The binder covered a broad face of a DUF1905 domain-containing protein, where strands and loops presented a patch of tryptophan and phenylalanine side chains ringed by charged and polar ones. The binder was an antibody Fv, made of heavy-chain and light-chain variable domains. Nothing here was measured in an experiment: structures and binding outcomes alike were predictions.

Target sequence: MKVKNLSFKAKVWLWPGESASWHFTSVPKEESVKLREKYKGLHRGWNSIKVQAKVGKTVWETSIFFDSKSAQYMLPLKASVRKAEGIFHGDPIQVKLKIL

Starting design: VH: QVQLQESGPGLVKPSQTLSLTCSFSGFSLSEPFVFIGWIRQPSGKGLEWLAYIASEDDTVYNPSLKSRLTISKDTSKNQVSLKITSVTAADTAVYFCARYLLGFVEYWGQGTLVTVSS VL: DIQMTQSTSSLSASVGDRVTITCRASQRGYNSVAWYQQKPGKAVKLLIYYNSDLASGVPSRFSGSGSGTDYTLTISSLQQEDFATYFCQQFHNDVLTFGQGTKLEIK

Numbering runs sequentially along each chain, not by an antibody scheme. Each trial was compared with the baseline, the best design up to that point.

## Trial 1

Heavy-chain F33L + light-chain Y30F was predicted to be helpful, and both swaps entered the baseline. In CDR-H1, the smaller leucine gave up phenylalanine's contacts with target Phe24 and Phe66, kept Trp46, Phe65, Asp67 and Met74, and added a backbone hydrogen bond to Asp67. It may have let the loop settle closer. In CDR-L1, phenylalanine touched target Lys50, Glu61, Thr62 and Leu100 as tyrosine had, so the hydroxyl seemed dispensable.

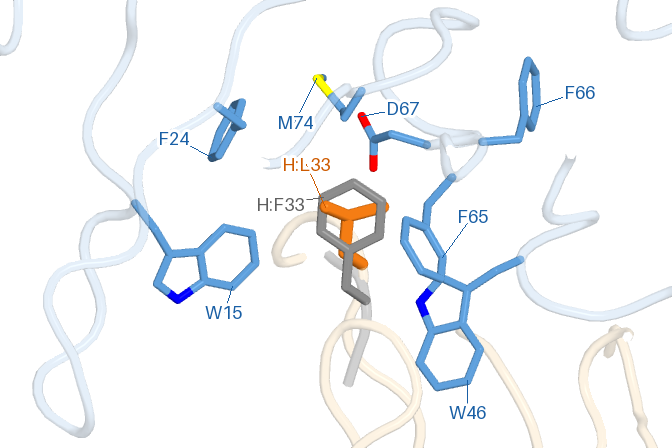
Heavy-chain F33L, old side chain gray and new orange, with target residues including Trp46, Phe65 and Asp67 in blue. The close-ups each come from a single predicted structure, whose polar contacts are dashed; the text counts only contacts that most of the models share.

## Trial 2

With heavy-chain D58A + G103V, predicted affinity fell sharply. No reliable pose emerged. Asp58 in CDR-H2 had hydrogen-bonded to the backbone of target Gly45, while Gly103 in CDR-H3 had grazed target Trp46 and Phe65. Alanine could not supply that bond, and valine may have crowded the rings.

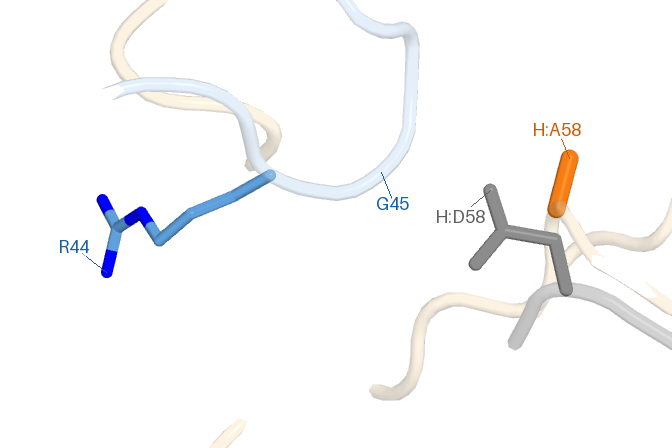
Heavy-chain D58A beside target Arg44 and Gly45.

## Trial 3

Heavy-chain Y100P + light-chain D94R was predicted to be very harmful. Proline in CDR-H3 still met target Trp46, but arginine in CDR-L3 lost aspartate's hydrogen bonds to target Asn47 and Ser48. Heavy-chain Leu33 also came away from target Trp46 and Phe65, suggesting a disturbance beyond the swapped sites.

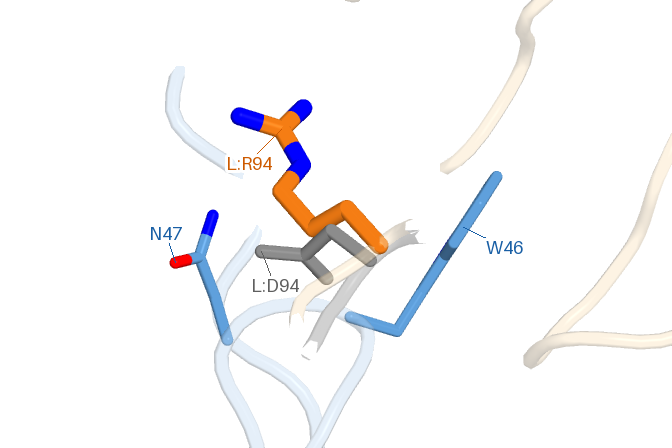
Light-chain D94R near target Trp46 and Asn47, with the old binder laid onto the new pose.

## Trial 4

Heavy-chain Y100W + G103R brought a large fall in predicted affinity. The original tyrosine had rested against target Trp46, with the glycine just within reach of the same residue. Enlarging both plausibly overfilled this part of CDR-H3, though the complex was too uncertain to show new contacts.

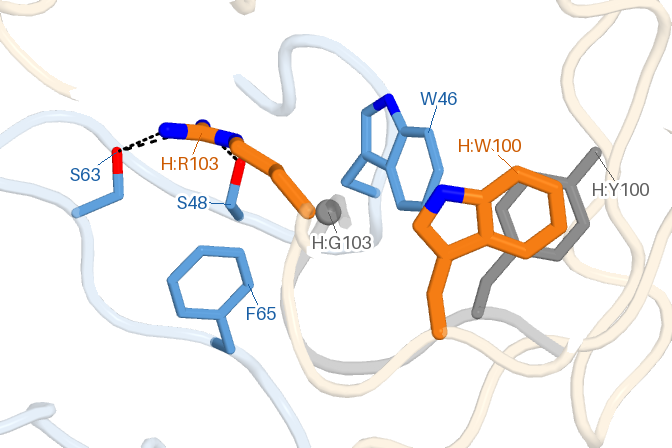
Heavy-chain Y100W + G103R with target Trp46, Ser48, Ser63 and Phe65.

## Trial 5

After heavy-chain S30R + light-chain D94I, predicted affinity fell steeply, and the binder could not be placed reliably. The CDR-H1 serine had only brushed target Lys69. Isoleucine had no polar side-chain atoms to replace aspartate's bonds to target Asn47 and Ser48, but either swap could have been responsible.

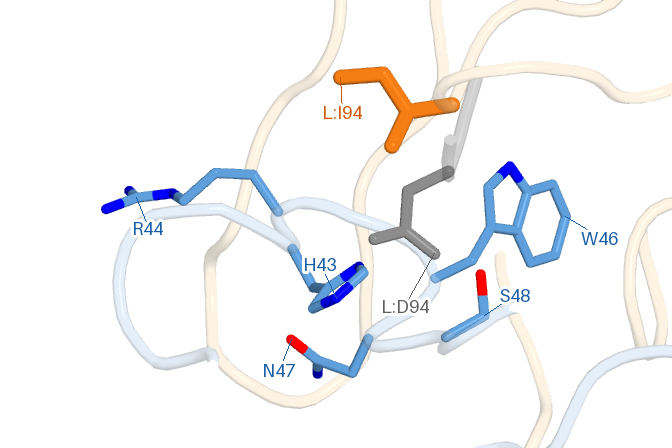
Light-chain D94I near target Trp46, Asn47 and Ser48.

## Trial 6

Heavy-chain V60W + light-chain D94N was predicted to be strongly harmful. Valine in CDR-H2 had lain against target Arg44, where tryptophan may have been too bulky. Asparagine preserved aspartate's shape but removed its charge beside target Asn47 and Ser48. Without a trustworthy pose, the cause stayed open.

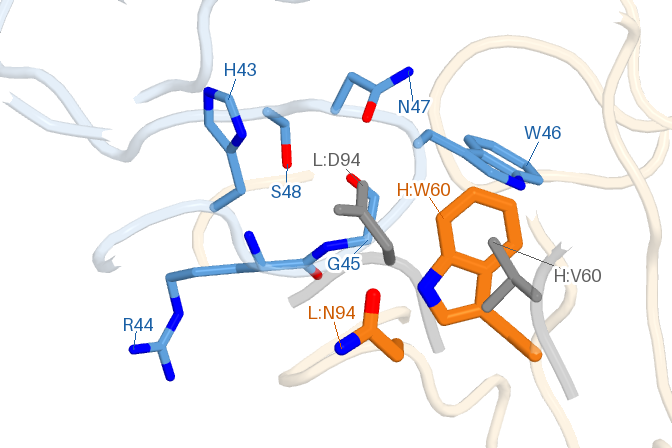
Heavy-chain V60W + light-chain D94N along the target loop from His43 to Ser48.

## Trial 7

With heavy-chain Y107N + light-chain D53W, predicted affinity fell a long way. Tryptophan in CDR-L2 lost aspartate's hydrogen bond to the backbone of target Ala79 and only skimmed Lys78. Asparagine in CDR-H3 gave up tyrosine's contact with target Ser19. The binder shifted, and CDR-H1 lost contacts with target Trp15 and Trp46.

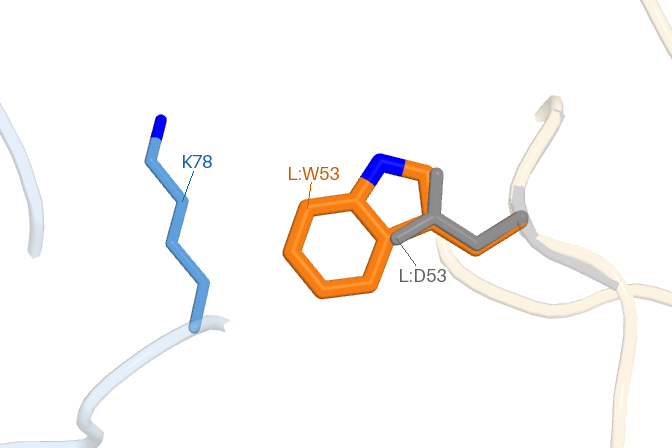
Light-chain D53W near target Lys78, with the old binder laid onto the new pose.

## Trial 8

Heavy-chain G103Y + light-chain D94H was predicted to be severely harmful, leaving no dependable pose. A ring replaced the glycine beside target Trp46 and Phe65, again suggesting crowding. Histidine may also have fitted poorly where aspartate had bonded to target Asn47 and Ser48.

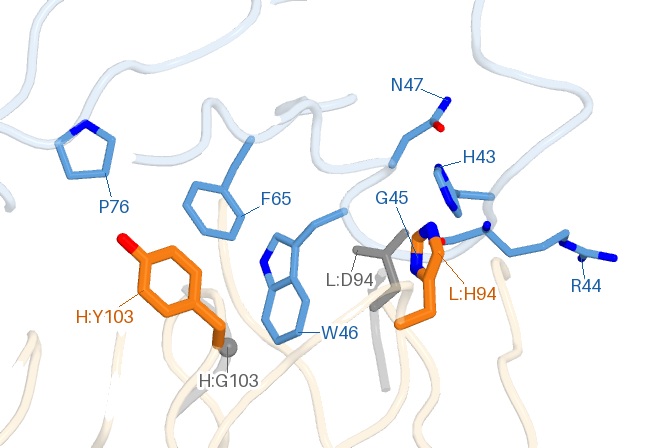
Heavy-chain G103Y + light-chain D94H near target Trp46, Asn47 and Phe65, with the variant laid onto the earlier pose.

## Trial 9

Light-chain D53T + F91Q lowered predicted affinity. Threonine lost the bond to target Ala79. In CDR-L3, phenylalanine had touched target Trp46, Ser48 and Phe65, whereas glutamine kept only Trp46, probably a poor exchange on an aromatic surface. Nearby light-chain residues also lost contacts with target Pro76 and Lys78.

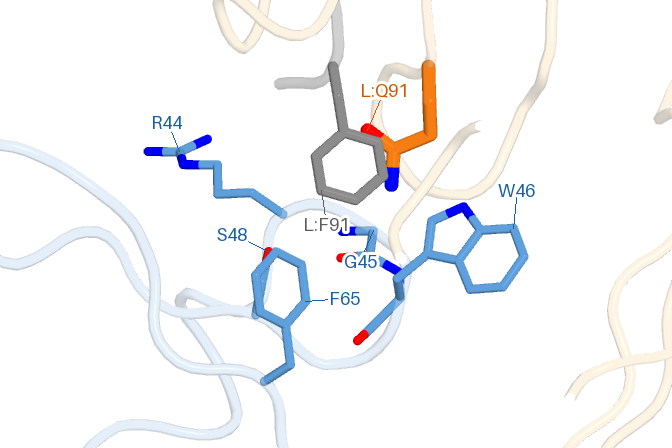
Light-chain F91Q with target Trp46, Ser48 and Phe65.

## Trial 10

Light-chain N31D + N93F was predicted to be harmless but no improvement, so the baseline stood. In CDR-L1, aspartate turned a hydrogen bond with target Lys78 into a salt bridge, while losing the bond to Glu61. The CDR-L3 phenylalanine kept target His43 and added Lys50. Lost heavy-chain hydrogen bonds to target Asp67 and Gly45 may have offset these gains.

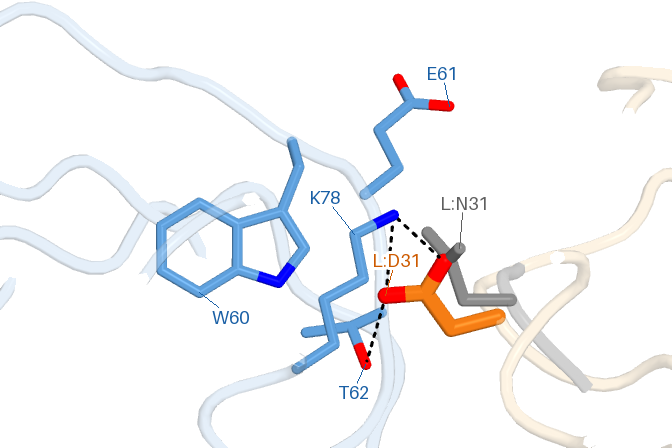
Light-chain N31D with target Glu61, Thr62 and Lys78.

## Trial 11

Heavy-chain P32L + V60S left predicted affinity about level and was not kept. Leucine in CDR-H1 retained proline's contact with target Trp15 and reached Asp67, while serine let go of Arg44. Valine's packing there therefore seemed dispensable, at least in this pairing.

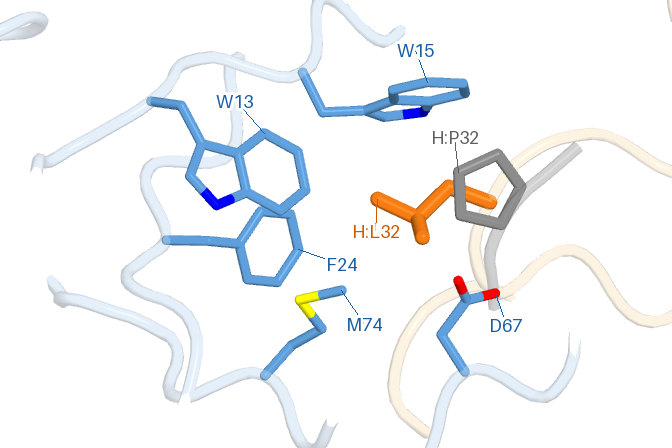
Heavy-chain P32L near target Trp13, Trp15 and Asp67.

## Trial 12

After heavy-chain Y107M + light-chain F30I, predicted affinity hardly moved, and the baseline stayed. Methionine touched target Glu18 in place of Ser19, and isoleucine held none of phenylalanine's contacts. The binder shifted, and new heavy-chain backbone hydrogen bonds to target Lys69 may have compensated. A shift had also occurred in trial 7, so movement alone did not explain either result.

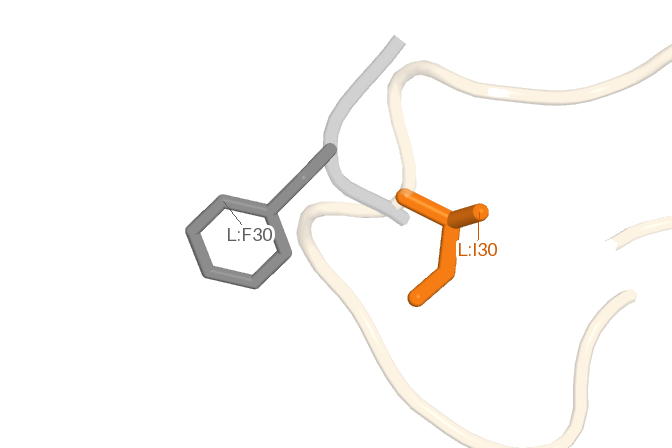
Light-chain F30I, with the old binder laid onto the new pose and no target residue close enough to draw.

## Trial 13

Heavy-chain G103L + light-chain H92V was predicted to be very harmful. Leucine made fuller contact with target Phe65 than glycine had, but heavy-chain Leu33 lost its backbone hydrogen bonds to target Trp46 and Asp67. Valine in CDR-L3 dropped histidine's bond to target Lys50. The added CDR-H3 bulk may have levered CDR-H1 away.

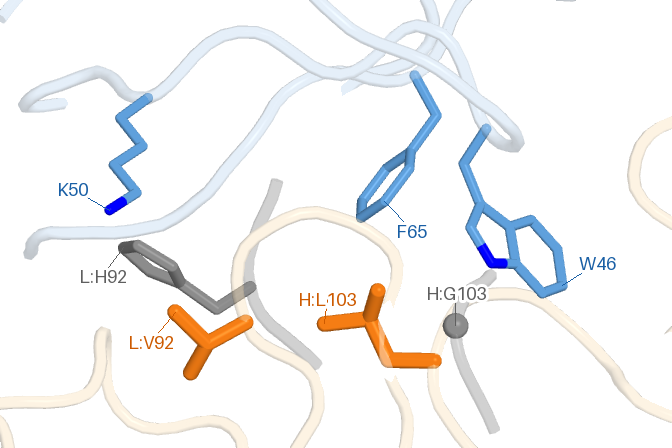
Heavy-chain G103L + light-chain H92V with target Trp46, Lys50 and Phe65.

## Trial 14

With heavy-chain L102P + light-chain H92A, predicted affinity rose, and both swaps joined the baseline. Leucine in CDR-H3 had touched target Trp22 and Phe65; proline lay against Phe24, Trp46 and Phe65. Its rigid, nonpolar ring may have shaped the loop to suit this cluster. Alanine lost the bond to target Lys50 just as valine had, which pointed to heavy-chain G103L as the likelier problem in trial 13.

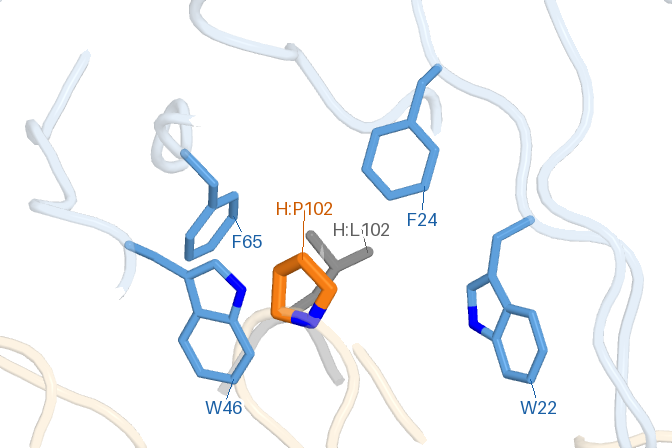
Heavy-chain L102P among target Trp22, Phe24, Trp46 and Phe65.

## Trial 15

Heavy-chain V34L + light-chain A55Q was predicted to be helpful and was carried forward. Leucine in CDR-H1 touched target Trp15 as valine had, and neighboring heavy-chain Pro32 gained target Pro16. Glutamine in CDR-L2 left target Ser19 and grazed Trp22. The longer leucine may have fitted better, but these modest changes did not single out either swap.

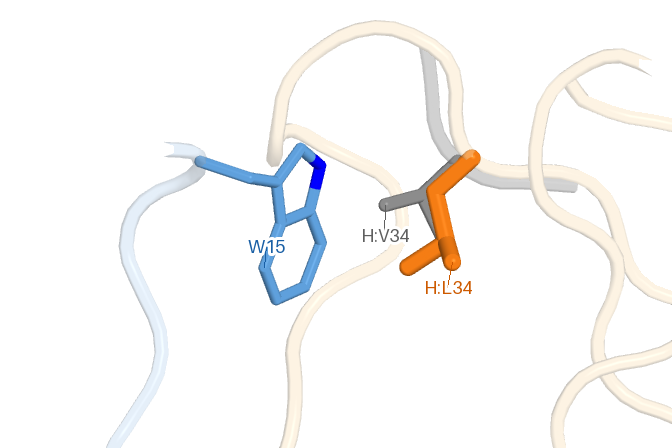
Heavy-chain V34L beside target Trp15.

## Trial 16

Heavy-chain L33Y + light-chain F30M made predicted affinity fall sharply. Tyrosine reached target Trp13 and Trp15 but abandoned Phe24, Phe65 and the backbone hydrogen bonds to Trp46 and Asp67. Methionine touched only target Lys50 and Ser63, losing Glu61, Thr62 and Leu100. Together with trial 1, this suggested that leucine suited the CDR-H1 site better than an aromatic ring.

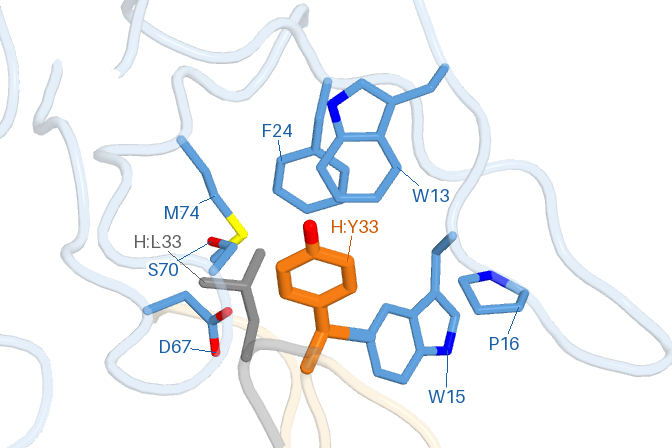
Heavy-chain L33Y with target Trp13, Trp15, Asp67 and Met74.

## Trial 17

Heavy-chain L101Q + light-chain D94G was predicted to be harmful. Glutamine in CDR-H3 kept target Trp22 but lost Trp15, perhaps because a polar amide covered the rings less well than leucine. Glycine exchanged aspartate's bonds to target Asn47 and Ser48 for a backbone-to-backbone bond with Arg44.

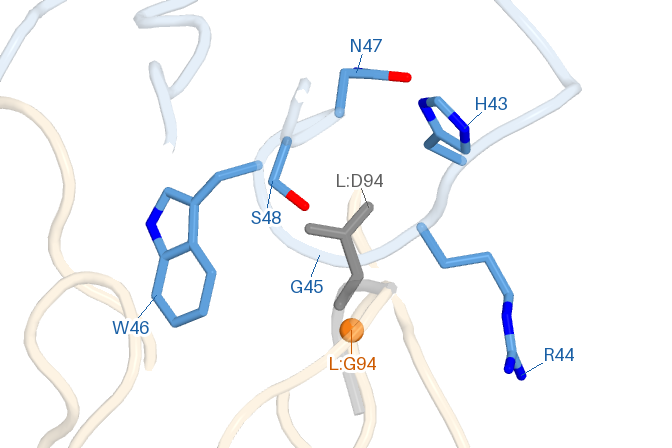
Light-chain D94G near target Arg44, Asn47 and Ser48.

## Trial 18

Heavy-chain F35M + light-chain D94F was predicted to be harmless, without a gain, and was not kept. Methionine in CDR-H1 preserved the packing against target Gly45 and Trp46. The new phenylalanine lost aspartate's bonds and only brushed target Arg44. However, light-chain Asn93 gained hydrogen bonds to target His43 and Ser48, and heavy-chain Glu56 to target Ser68, possibly compensating. The aspartate was thus replaceable in at least one setting.

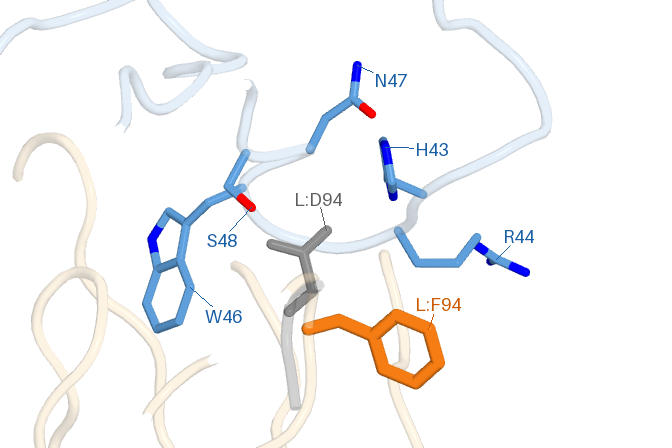
Light-chain D94F near target His43, Arg44 and Ser48.

## The resulting design

The best design came from trial 15 and carried heavy-chain F33L + V34L + L102P and light-chain Y30F + A55Q + H92A. Its predicted affinity was far above that of the start, and its interface was modelled with confidence.

Final design: VH: QVQLQESGPGLVKPSQTLSLTCSFSGFSLSEPLLFIGWIRQPSGKGLEWLAYIASEDDTVYNPSLKSRLTISKDTSKNQVSLKITSVTAADTAVYFCARYLPGFVEYWGQGTLVTVSS VL: DIQMTQSTSSLSASVGDRVTITCRASQRGFNSVAWYQQKPGKAVKLLIYYNSDLQSGVPSRFSGSGSGTDYTLTISSLQQEDFATYFCQQFANDVLTFGQGTKLEIK

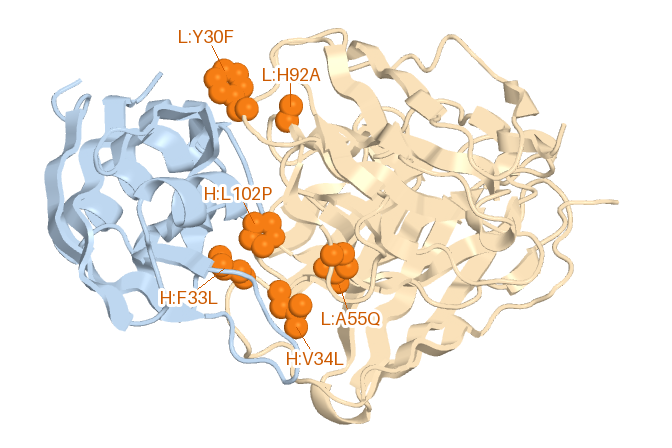
The whole final complex, with the target pale blue, the binder pale orange and side chains that differ from the start as orange spheres.

## What the target wanted

Because swaps came in pairs, preferences at single positions remained inferences. The predictions favored compact, nonpolar side chains over the target's aromatic patch. Heavy-chain Leu33 and Pro102 covered target Phe24 and Phe65, with the leucine's backbone bonding to Trp46 and Asp67. Heavy-chain Leu34 and Leu101 met target Trp15. Around target Trp46, the predictions favored keeping heavy-chain Tyr100 and light-chain Phe91, while heavy-chain position 35 accepted phenylalanine or methionine.

At the rim, they favored light-chain Asp53 bonding to the backbone of target Ala79, and asparagine or aspartate at light-chain position 31 facing target Lys78. Light-chain Arg28 paired with target Glu61 but was never varied. Light-chain Phe30 and Asp94 were the safer choices, although each was replaced once without predicted cost, and light-chain position 92 did not need its hydrogen bond.

The clearest thing to avoid was a side chain at heavy-chain Gly103, since every pair that added one was predicted to be very harmful. The predictions also disfavored pairs that put tyrosine at heavy-chain position 33, or glutamine at heavy-chain 101 or light-chain 91. Overall, they favored a close nonpolar fit at the center, with hydrogen bonds to the target's backbone around it.